Edits to an antibody Fv against the kinase BSK

The target is the Brassica serine/threonine-protein kinase BSK.

Target sequence: MNLCRRKNKSTDSFEEWMEEVKDIQEVRKHGDQAFLEQDFETAIHCYSQFIDSRRTVYPSVYARRSLCYLFCNQPDRALYDGMIAQEVFPDWPTAFYLQSVALYIQIKYDHLILLIL

Starting Fv, numbered sequentially along each chain: VH: DVQLQESGPSLVKPSQTLSLTCSVTGDSITRRTWSWIRKFPGNRLEYMGYVTILGYSGYNPSLKSRISITRDTSKNQYYLDLNSVTTEDTATYYCANLFASYWGQGTLVTVSA VL: DIVLTQSPATLSVTPGNSVSLSCRASQSVGRWLHWYQQKSHESPRLLIKYASERVSGIPSRFRGRGRGTRFRLSINSVETEDFGMYFCQQPYEPLNTFGGGTKLEIK

Structure prediction before any mutation:
């Protein structure tokens, strides 16, 4: 498998690329493990690192981070991740559901804030 | 296949409300997030805000309480209302989808006395 | 807010030569950077999405690269139809922002 080559230092380019792929995959795995352990703040951090490092947009990672944001009471961020997931994969009911939950929470918070003020 | 067309007045007096309509064809407005973007005379682009597939709107904080973006799903249209305009709001206004891969043709709105 | 700084503000080039346009973000946006072209009297046209993915129908002379805070748009062998404004945009955060633009003009 010959996926990538550098002009000036080609002898190590494939091995370097493979190690980068492994590192990124390990970040995803750590995020997934944190998610399963309900450590949603750590999961958000890991998923954000994965998102920032990838060339390809993975709607499943945005959906997981959206759900993590919901559990961490950040519905505005959850909404945007749901919107991103839907734009990339528009026939995906999960993205619609995540946006719906995020909006419901935002509306309830807005009403609560108005009552306190 | 998706087409966006802006409509509304080309001249608005200061302190009035600028109101624009975007007519969408080729897709239902409930299936995407739709946005308004404007371009000032100096070629600066500003993302104004959006309306989601559920009708919730998000806004650029710089426009704060004077902007409203709404929709009418029965007409397949969404709207921009910008209150208390000044000459600094003179710009070409575009409707677009969330990531702006589709753009309307744009409508120039001049704010002057 | 994420500020996008484009440089140079104006770039003069003779057709047939190659150019490179810069966009720098005030904080990392990963690969979440789009490039637009706007010719006189036209709406903006999306050229490159996600830093490097050329939109269907865009000529291969347009190439995007970068990640994090530094991005470049290259145009190999500029053609007369390429002159106009070029903008970068970040859709990374809900408040999407645009760069100030680079005007590509004939030398």

All structures and effects on binding described here are computed predictions, not laboratory measurements.

The first variant changes light-chain serine 28 to glutamate. The serine only grazes target Asp52. The variant is predicted to bind about as strongly as its parent, the starting design, which is retained. The glutamate finds no steady partner, suggesting that this position contributes little.

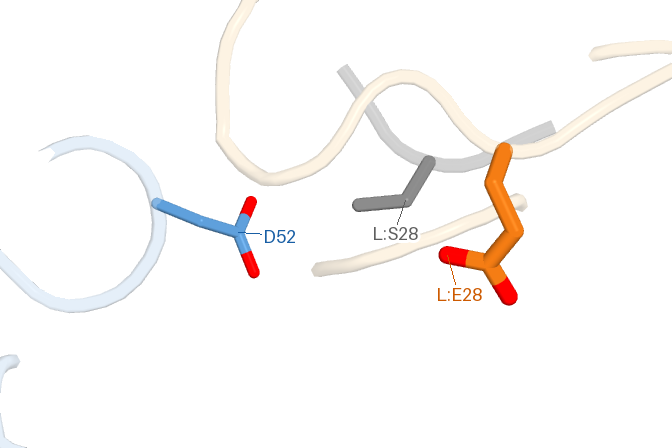
Light-chain serine 28 (gray) to glutamate (orange), with target Asp52 (blue). Each close-up shows one of several predicted models, with close polar atoms joined by dashes; the text goes by what most predictions agree on, which may be fewer bonds.

The next variant pairs heavy-chain threonine 52 to isoleucine with light-chain tryptophan 32 to leucine. The threonine rests on target Met83; the tryptophan contacts target Val57, Tyr62 and Ile84 and hydrogen-bonds to that tyrosine. Predicted binding is improved, and this variant becomes the parent. The isoleucine stays on Met83, the leucine barely reaches Tyr62, and heavy-chain Asn97 gains a hydrogen bond to target Glu87. A more hydrophobic neighbor may suit the methionine, although neither edit is tested alone.

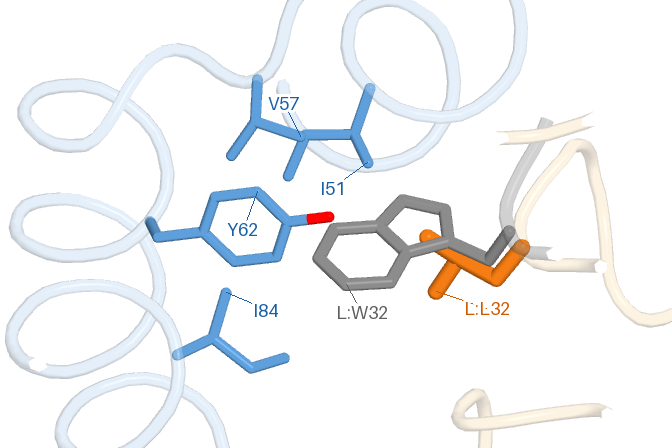
Light-chain tryptophan 32 to leucine, with target Val57, Tyr62 and Ile84.

Light-chain glycine 30 to aspartate is combined with light-chain proline 94 to asparagine. The glycine brushes target Asp52, and the proline lies against target Tyr80. With both edits in place, modelled binding is weaker than for the parent. The aspartate forms a salt bridge with target Arg65 but sits near the like-charged Asp52, while the asparagine keeps little contact with Tyr80. Repulsion or lost packing could each contribute.

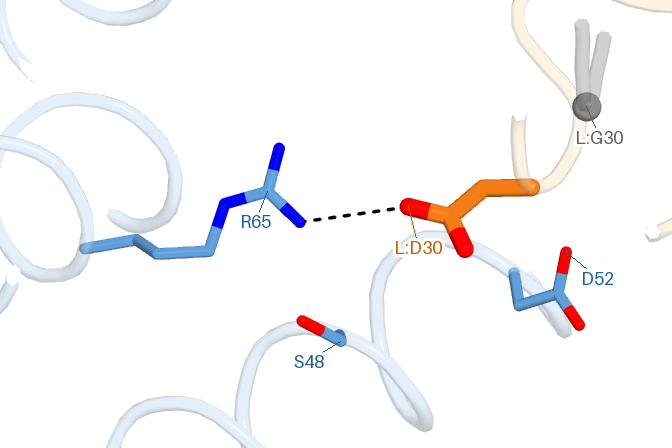
Light-chain glycine 30 to aspartate, with target Ser48, Asp52 and Arg65.

Heavy-chain threonine 33 to isoleucine alters a CDR-H1 residue that makes only faint contact with target Met83 and Glu87. Predicted affinity climbs sharply, and the edit is carried forward. The isoleucine packs against target Met83 and Gln86, and heavy-chain Arg31, Ile52 and Ile53 gain contacts, though some others are lost. Isoleucine keeps threonine's branched shape but is larger and nonpolar, so it probably fills the space beside the methionine better.

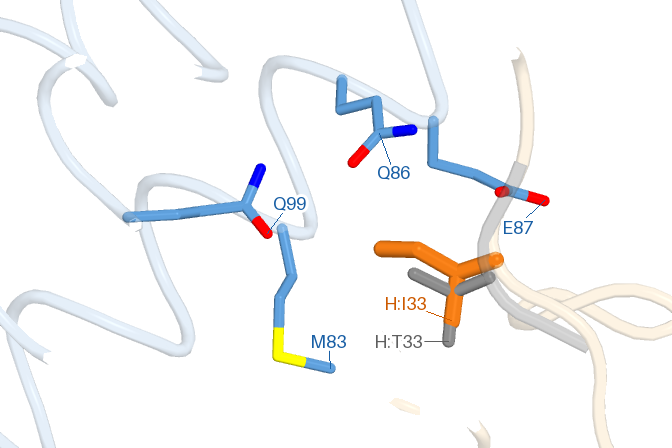
Heavy-chain threonine 33 to isoleucine, with target Met83, Gln86, Glu87 and Gln99.

Heavy-chain isoleucine 53 to proline accompanies light-chain serine 52 to asparagine. The isoleucine, in CDR-H2, covers target Phe96, Gln99, Ser100 and Leu103; the serine skims target Arg55. The computed result is a large loss in affinity. Proline reaches only target Gln86 and Phe96, and neighboring heavy-chain Ile52 loses target Leu79 and Leu103. The asparagine remains peripheral, so reduced hydrophobic packing by CDR-H2 is the likelier cause.

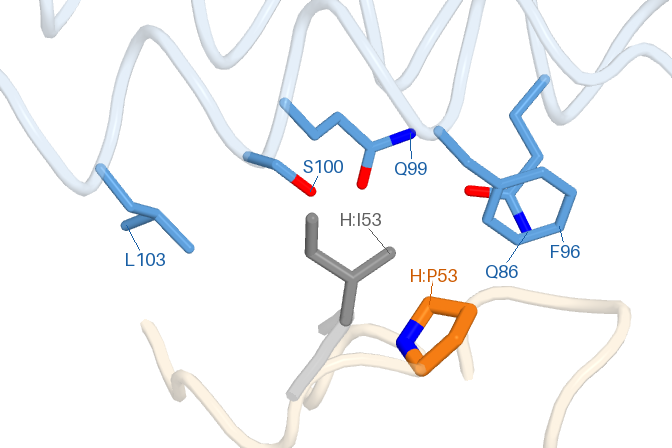
Heavy-chain isoleucine 53 to proline, with target Gln86, Phe96, Gln99, Ser100 and Leu103.

Another variant changes heavy-chain arginine 32 to isoleucine and light-chain proline 91 to valine. The arginine lightly touches target Gln86, Glu87 and Pro90, and the proline's backbone hydrogen-bonds to target Tyr80. The variant is expected to bind less strongly than the parent. Valine keeps that bond and the isoleucine stays marginal, so the contacts do not explain the loss.

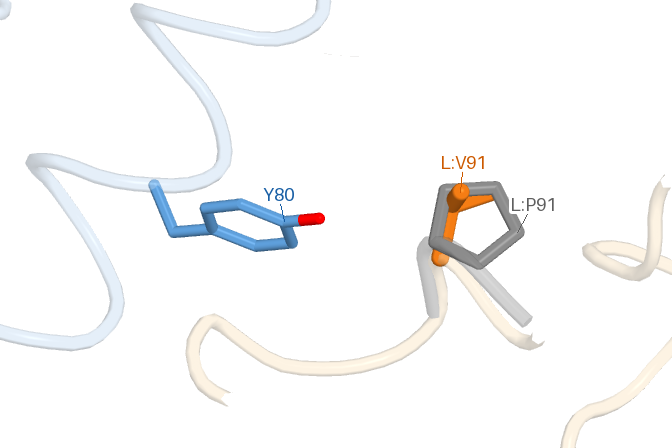
Light-chain proline 91 to valine, with target Tyr80.

Two heavy-chain edits follow, tyrosine 56 to tryptophan and leucine 98 to isoleucine. The tyrosine lies on target Leu103 and Ile107, and the leucine, in CDR-H3, on target Tyr80, Met83 and Glu87. Predicted binding is severely impaired. Tryptophan keeps the same partners, but isoleucine retains only Glu87, and the backbone of heavy-chain Phe99 loses its hydrogen bond to that glutamate. Branching closer to the backbone may fit poorly at position 98.

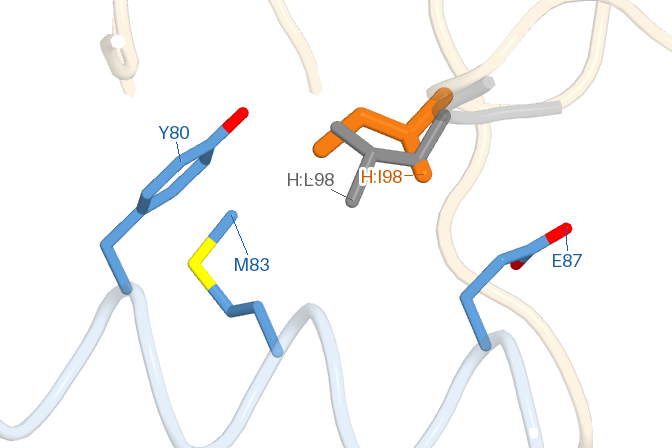
Heavy-chain leucine 98 to isoleucine, with target Tyr80, Met83 and Glu87.

On the light chain, glutamate 53 to serine is paired with asparagine 96 to isoleucine. The glutamate grazes target Arg55, and the asparagine hydrogen-bonds to target Tyr80. With these edits, modelled binding is stronger than for the parent, and both are kept. Each new side chain makes only slight contact and the hydrogen bond disappears, while light-chain Tyr50 gains packing against target Thr56. These contacts offer no clear explanation for the gain.

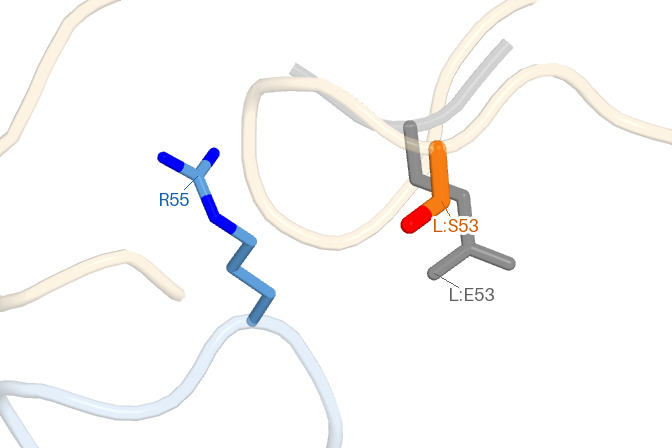
Light-chain glutamate 53 to serine, with target Arg55.

Heavy-chain arginine 32 to phenylalanine is tried with heavy-chain leucine 98 to arginine. The original arginine skirts target Gln86, Glu87 and Pro90; the leucine contacts target Met83 and Glu87. Predicted affinity falls steeply. Phenylalanine meets Pro90, and the new arginine forms a salt bridge with Glu87 and a hydrogen bond to target Tyr80. However, it leaves Met83, and heavy-chain Asn97 and Phe99 lose their hydrogen bonds to Glu87. The new interactions apparently cannot replace the old ones.

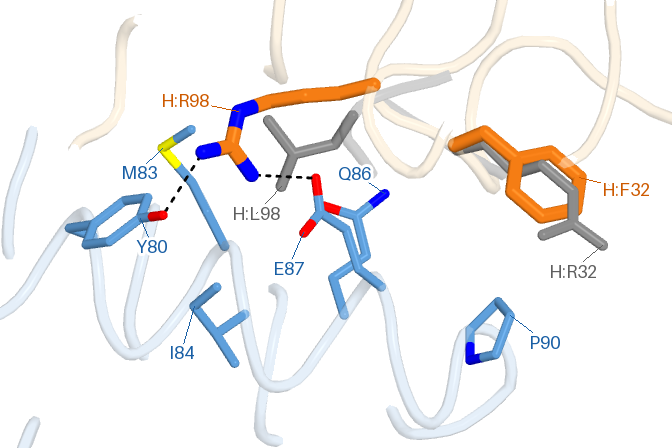
Heavy-chain leucine 98 to arginine and arginine 32 to phenylalanine, with target Tyr80, Met83, Glu87 and Pro90.

Light-chain glycine 30 to aspartate is now made alone, at a CDR-L1 position that just reaches target Asp52. The computed result is a loss in affinity. The aspartate presses against Asp52, and although light-chain Arg67 gains a salt bridge to that residue, crowding two negative charges together is probably unfavorable.

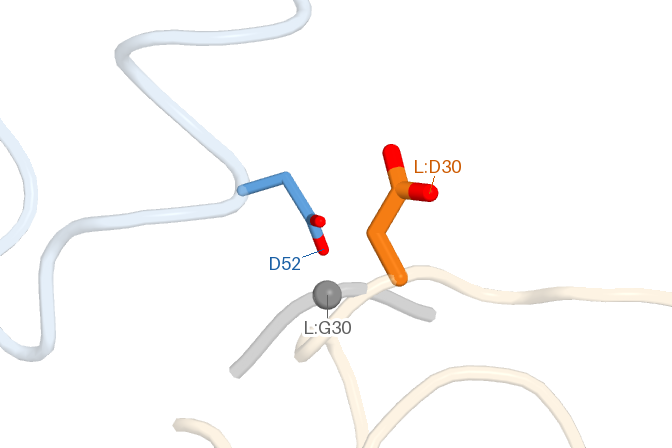
Light-chain glycine 30 to aspartate, with target Asp52.

Heavy-chain arginine 31 to proline is combined with light-chain glycine 30 to glutamine. The arginine forms a salt bridge with target Asp91, rests on target Pro90 and hydrogen-bonds through its backbone to target Gln86; the glycine brushes target Asp52. The variant is predicted to bind far less strongly than the parent. Proline keeps the backbone bond and meets target Phe96 but gives up Pro90 and Asp91, while glutamine lies against Asp52. The missing salt bridge is a plausible cause, though crowding by the glutamine may contribute.

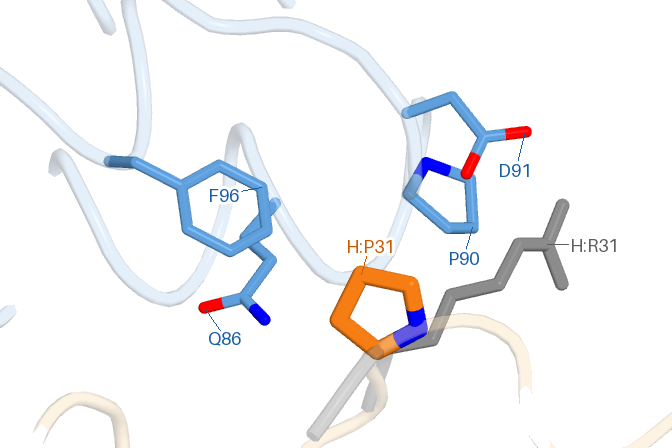
Heavy-chain arginine 31 to proline, with target Gln86, Pro90, Asp91 and Phe96.

Heavy-chain isoleucine 33 to valine shortens a side chain that contacts target Met83 and Gln86. Modelled binding is impaired. Valine holds Met83 but no longer packs against Gln86. Since the similarly sized threonine also fares worse than isoleucine, reach appears to matter here, and nonpolar character alone is not enough.

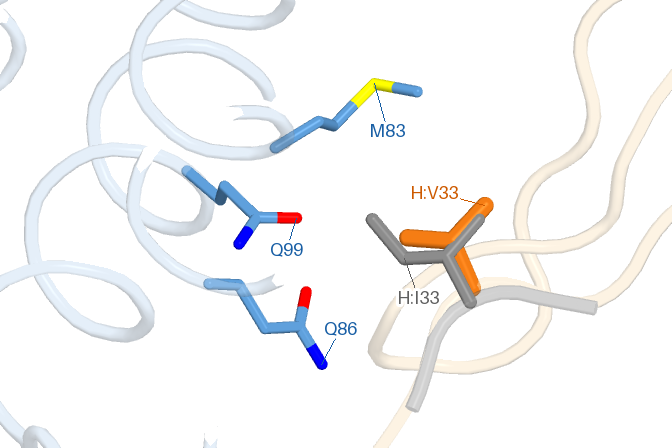
Heavy-chain isoleucine 33 to valine, with target Met83, Gln86 and Gln99.

The next light-chain edits are arginine 31 to glutamate and proline 91 to isoleucine. The arginine hydrogen-bonds to the backbone of target Ser53 and lies along target Arg54 and Arg55; the proline's backbone bonds to target Tyr80. With both in place, predicted binding is weaker than for the parent. Glutamate removes a like-charge pairing but contacts only Arg55, and isoleucine keeps the Tyr80 bond. The arginine's contacts may outweigh its repulsion, or proline's rigidity may be missed.

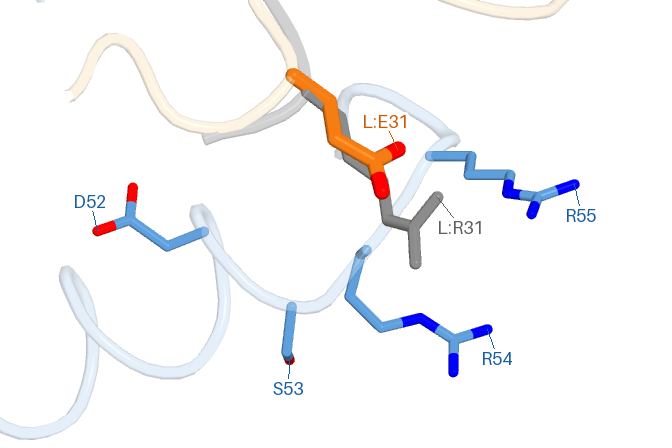
Light-chain arginine 31 to glutamate, with target Asp52, Ser53, Arg54 and Arg55.

Heavy-chain leucine 98 to valine accompanies light-chain serine 52 to threonine. The leucine spans target Met83 and Glu87, while the serine hardly reaches target Arg55. Expected affinity drops. Threonine remains peripheral, whereas valine keeps Glu87 but loses Met83, suggesting that it is too short to span both.

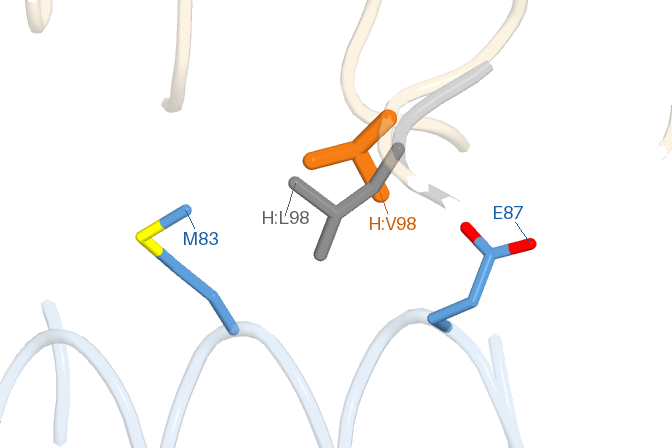
Heavy-chain leucine 98 to valine, with target Met83 and Glu87.

In CDR-H2, heavy-chain tyrosine 50 to phenylalanine is paired with leucine 54 to phenylalanine. The tyrosine sits against target Met83, and the leucine grazes target Ser100. The computed result is essentially no change in affinity, and the parent is retained. The new rings pack against Met83 and Ser100, respectively, which suggests that the tyrosine hydroxyl is dispensable.

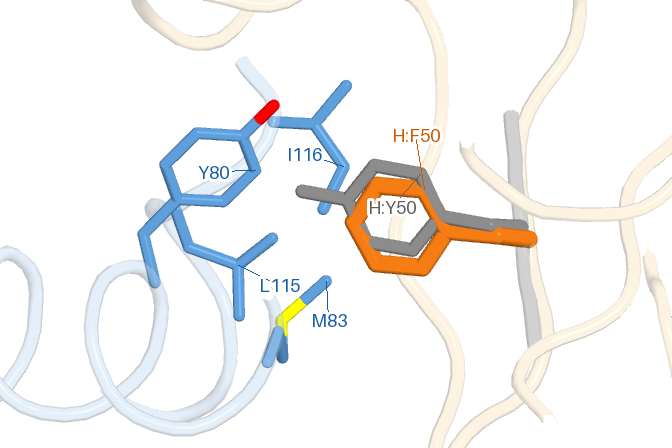
Heavy-chain tyrosine 50 to phenylalanine, with target Tyr80, Met83, Leu115 and Ile116.

In CDR-L3, light-chain proline 91 to valine is combined with tyrosine 92 to leucine. The proline's backbone hydrogen-bonds to target Tyr80, and the tyrosine to target Asp52. The variant is predicted to bind less strongly than the parent. Valine preserves the backbone bond, but leucine has no hydroxyl to offer Asp52 and only brushes Tyr80. The lost bond or a less constrained loop could be responsible.

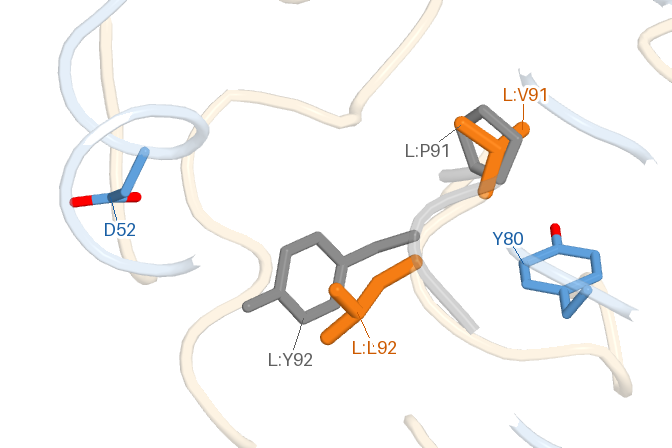
Light-chain proline 91 to valine and tyrosine 92 to leucine, with target Asp52 and Tyr80.

Heavy-chain leucine 98 to asparagine is made with light-chain glutamate 93 to tyrosine. The leucine rests on target Met83 and Glu87, and the glutamate skims target Tyr80. Modelled binding is greatly impaired. Tyrosine hydrogen-bonds to target Asp76 and contacts target Arg77 and Tyr80, but light-chain Pro94 loses Tyr80, and asparagine scarcely touches the leucine's former partners. As with the other replacements of this leucine, lost packing against Met83 is a likely contributor.

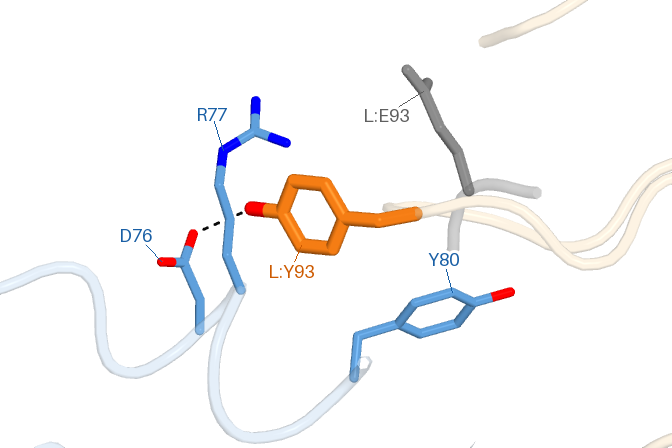
Light-chain glutamate 93 to tyrosine, with target Asp76, Arg77 and Tyr80.

The best design carries heavy-chain Ile33 and Ile52 with light-chain Leu32, Ser53 and Ile96. It is predicted to bind far better than the starting Fv, through a confidently modelled interface.

Final sequence: VH: DVQLQESGPSLVKPSQTLSLTCSVTGDSITRRIWSWIRKFPGNRLEYMGYVIILGYSGYNPSLKSRISITRDTSKNQYYLDLNSVTTEDTATYYCANLFASYWGQGTLVTVSA VL: DIVLTQSPATLSVTPGNSVSLSCRASQSVGRLLHWYQQKSHESPRLLIKYASSRVSGIPSRFRGRGRGTRFRLSINSVETEDFGMYFCQQPYEPLITFGGGTKLEIK

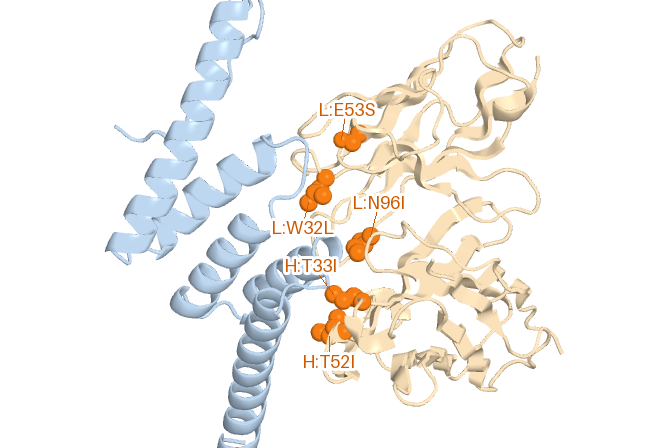
The final complex, with the target pale blue, the binder pale orange and the changed side chains as orange spheres.

The predictions favor closely fitted nonpolar side chains around target Met83: isoleucine at heavy-chain 33 and 52, an aromatic ring at heavy-chain 50 and leucine at heavy-chain 98. Of these, only position 33 is tested in isolation. Heavy-chain Ile53 and Tyr56 extend this packing over the target surface from Phe96 to Ile107. The favored polar contacts join heavy-chain Arg31 to target Asp91, heavy-chain Asn97 and the Phe99 backbone to target Glu87, and light-chain Arg31, Pro91 and Tyr92 to target Ser53, Tyr80 and Asp52, respectively.

The predictions disfavor a shorter side chain at heavy-chain 33 and a negative charge at light-chain 30, beside target Asp52. On the less direct evidence of paired edits, they also disfavor proline at heavy-chain 31 or 53 and replacement of heavy-chain Leu98 or light-chain Pro91.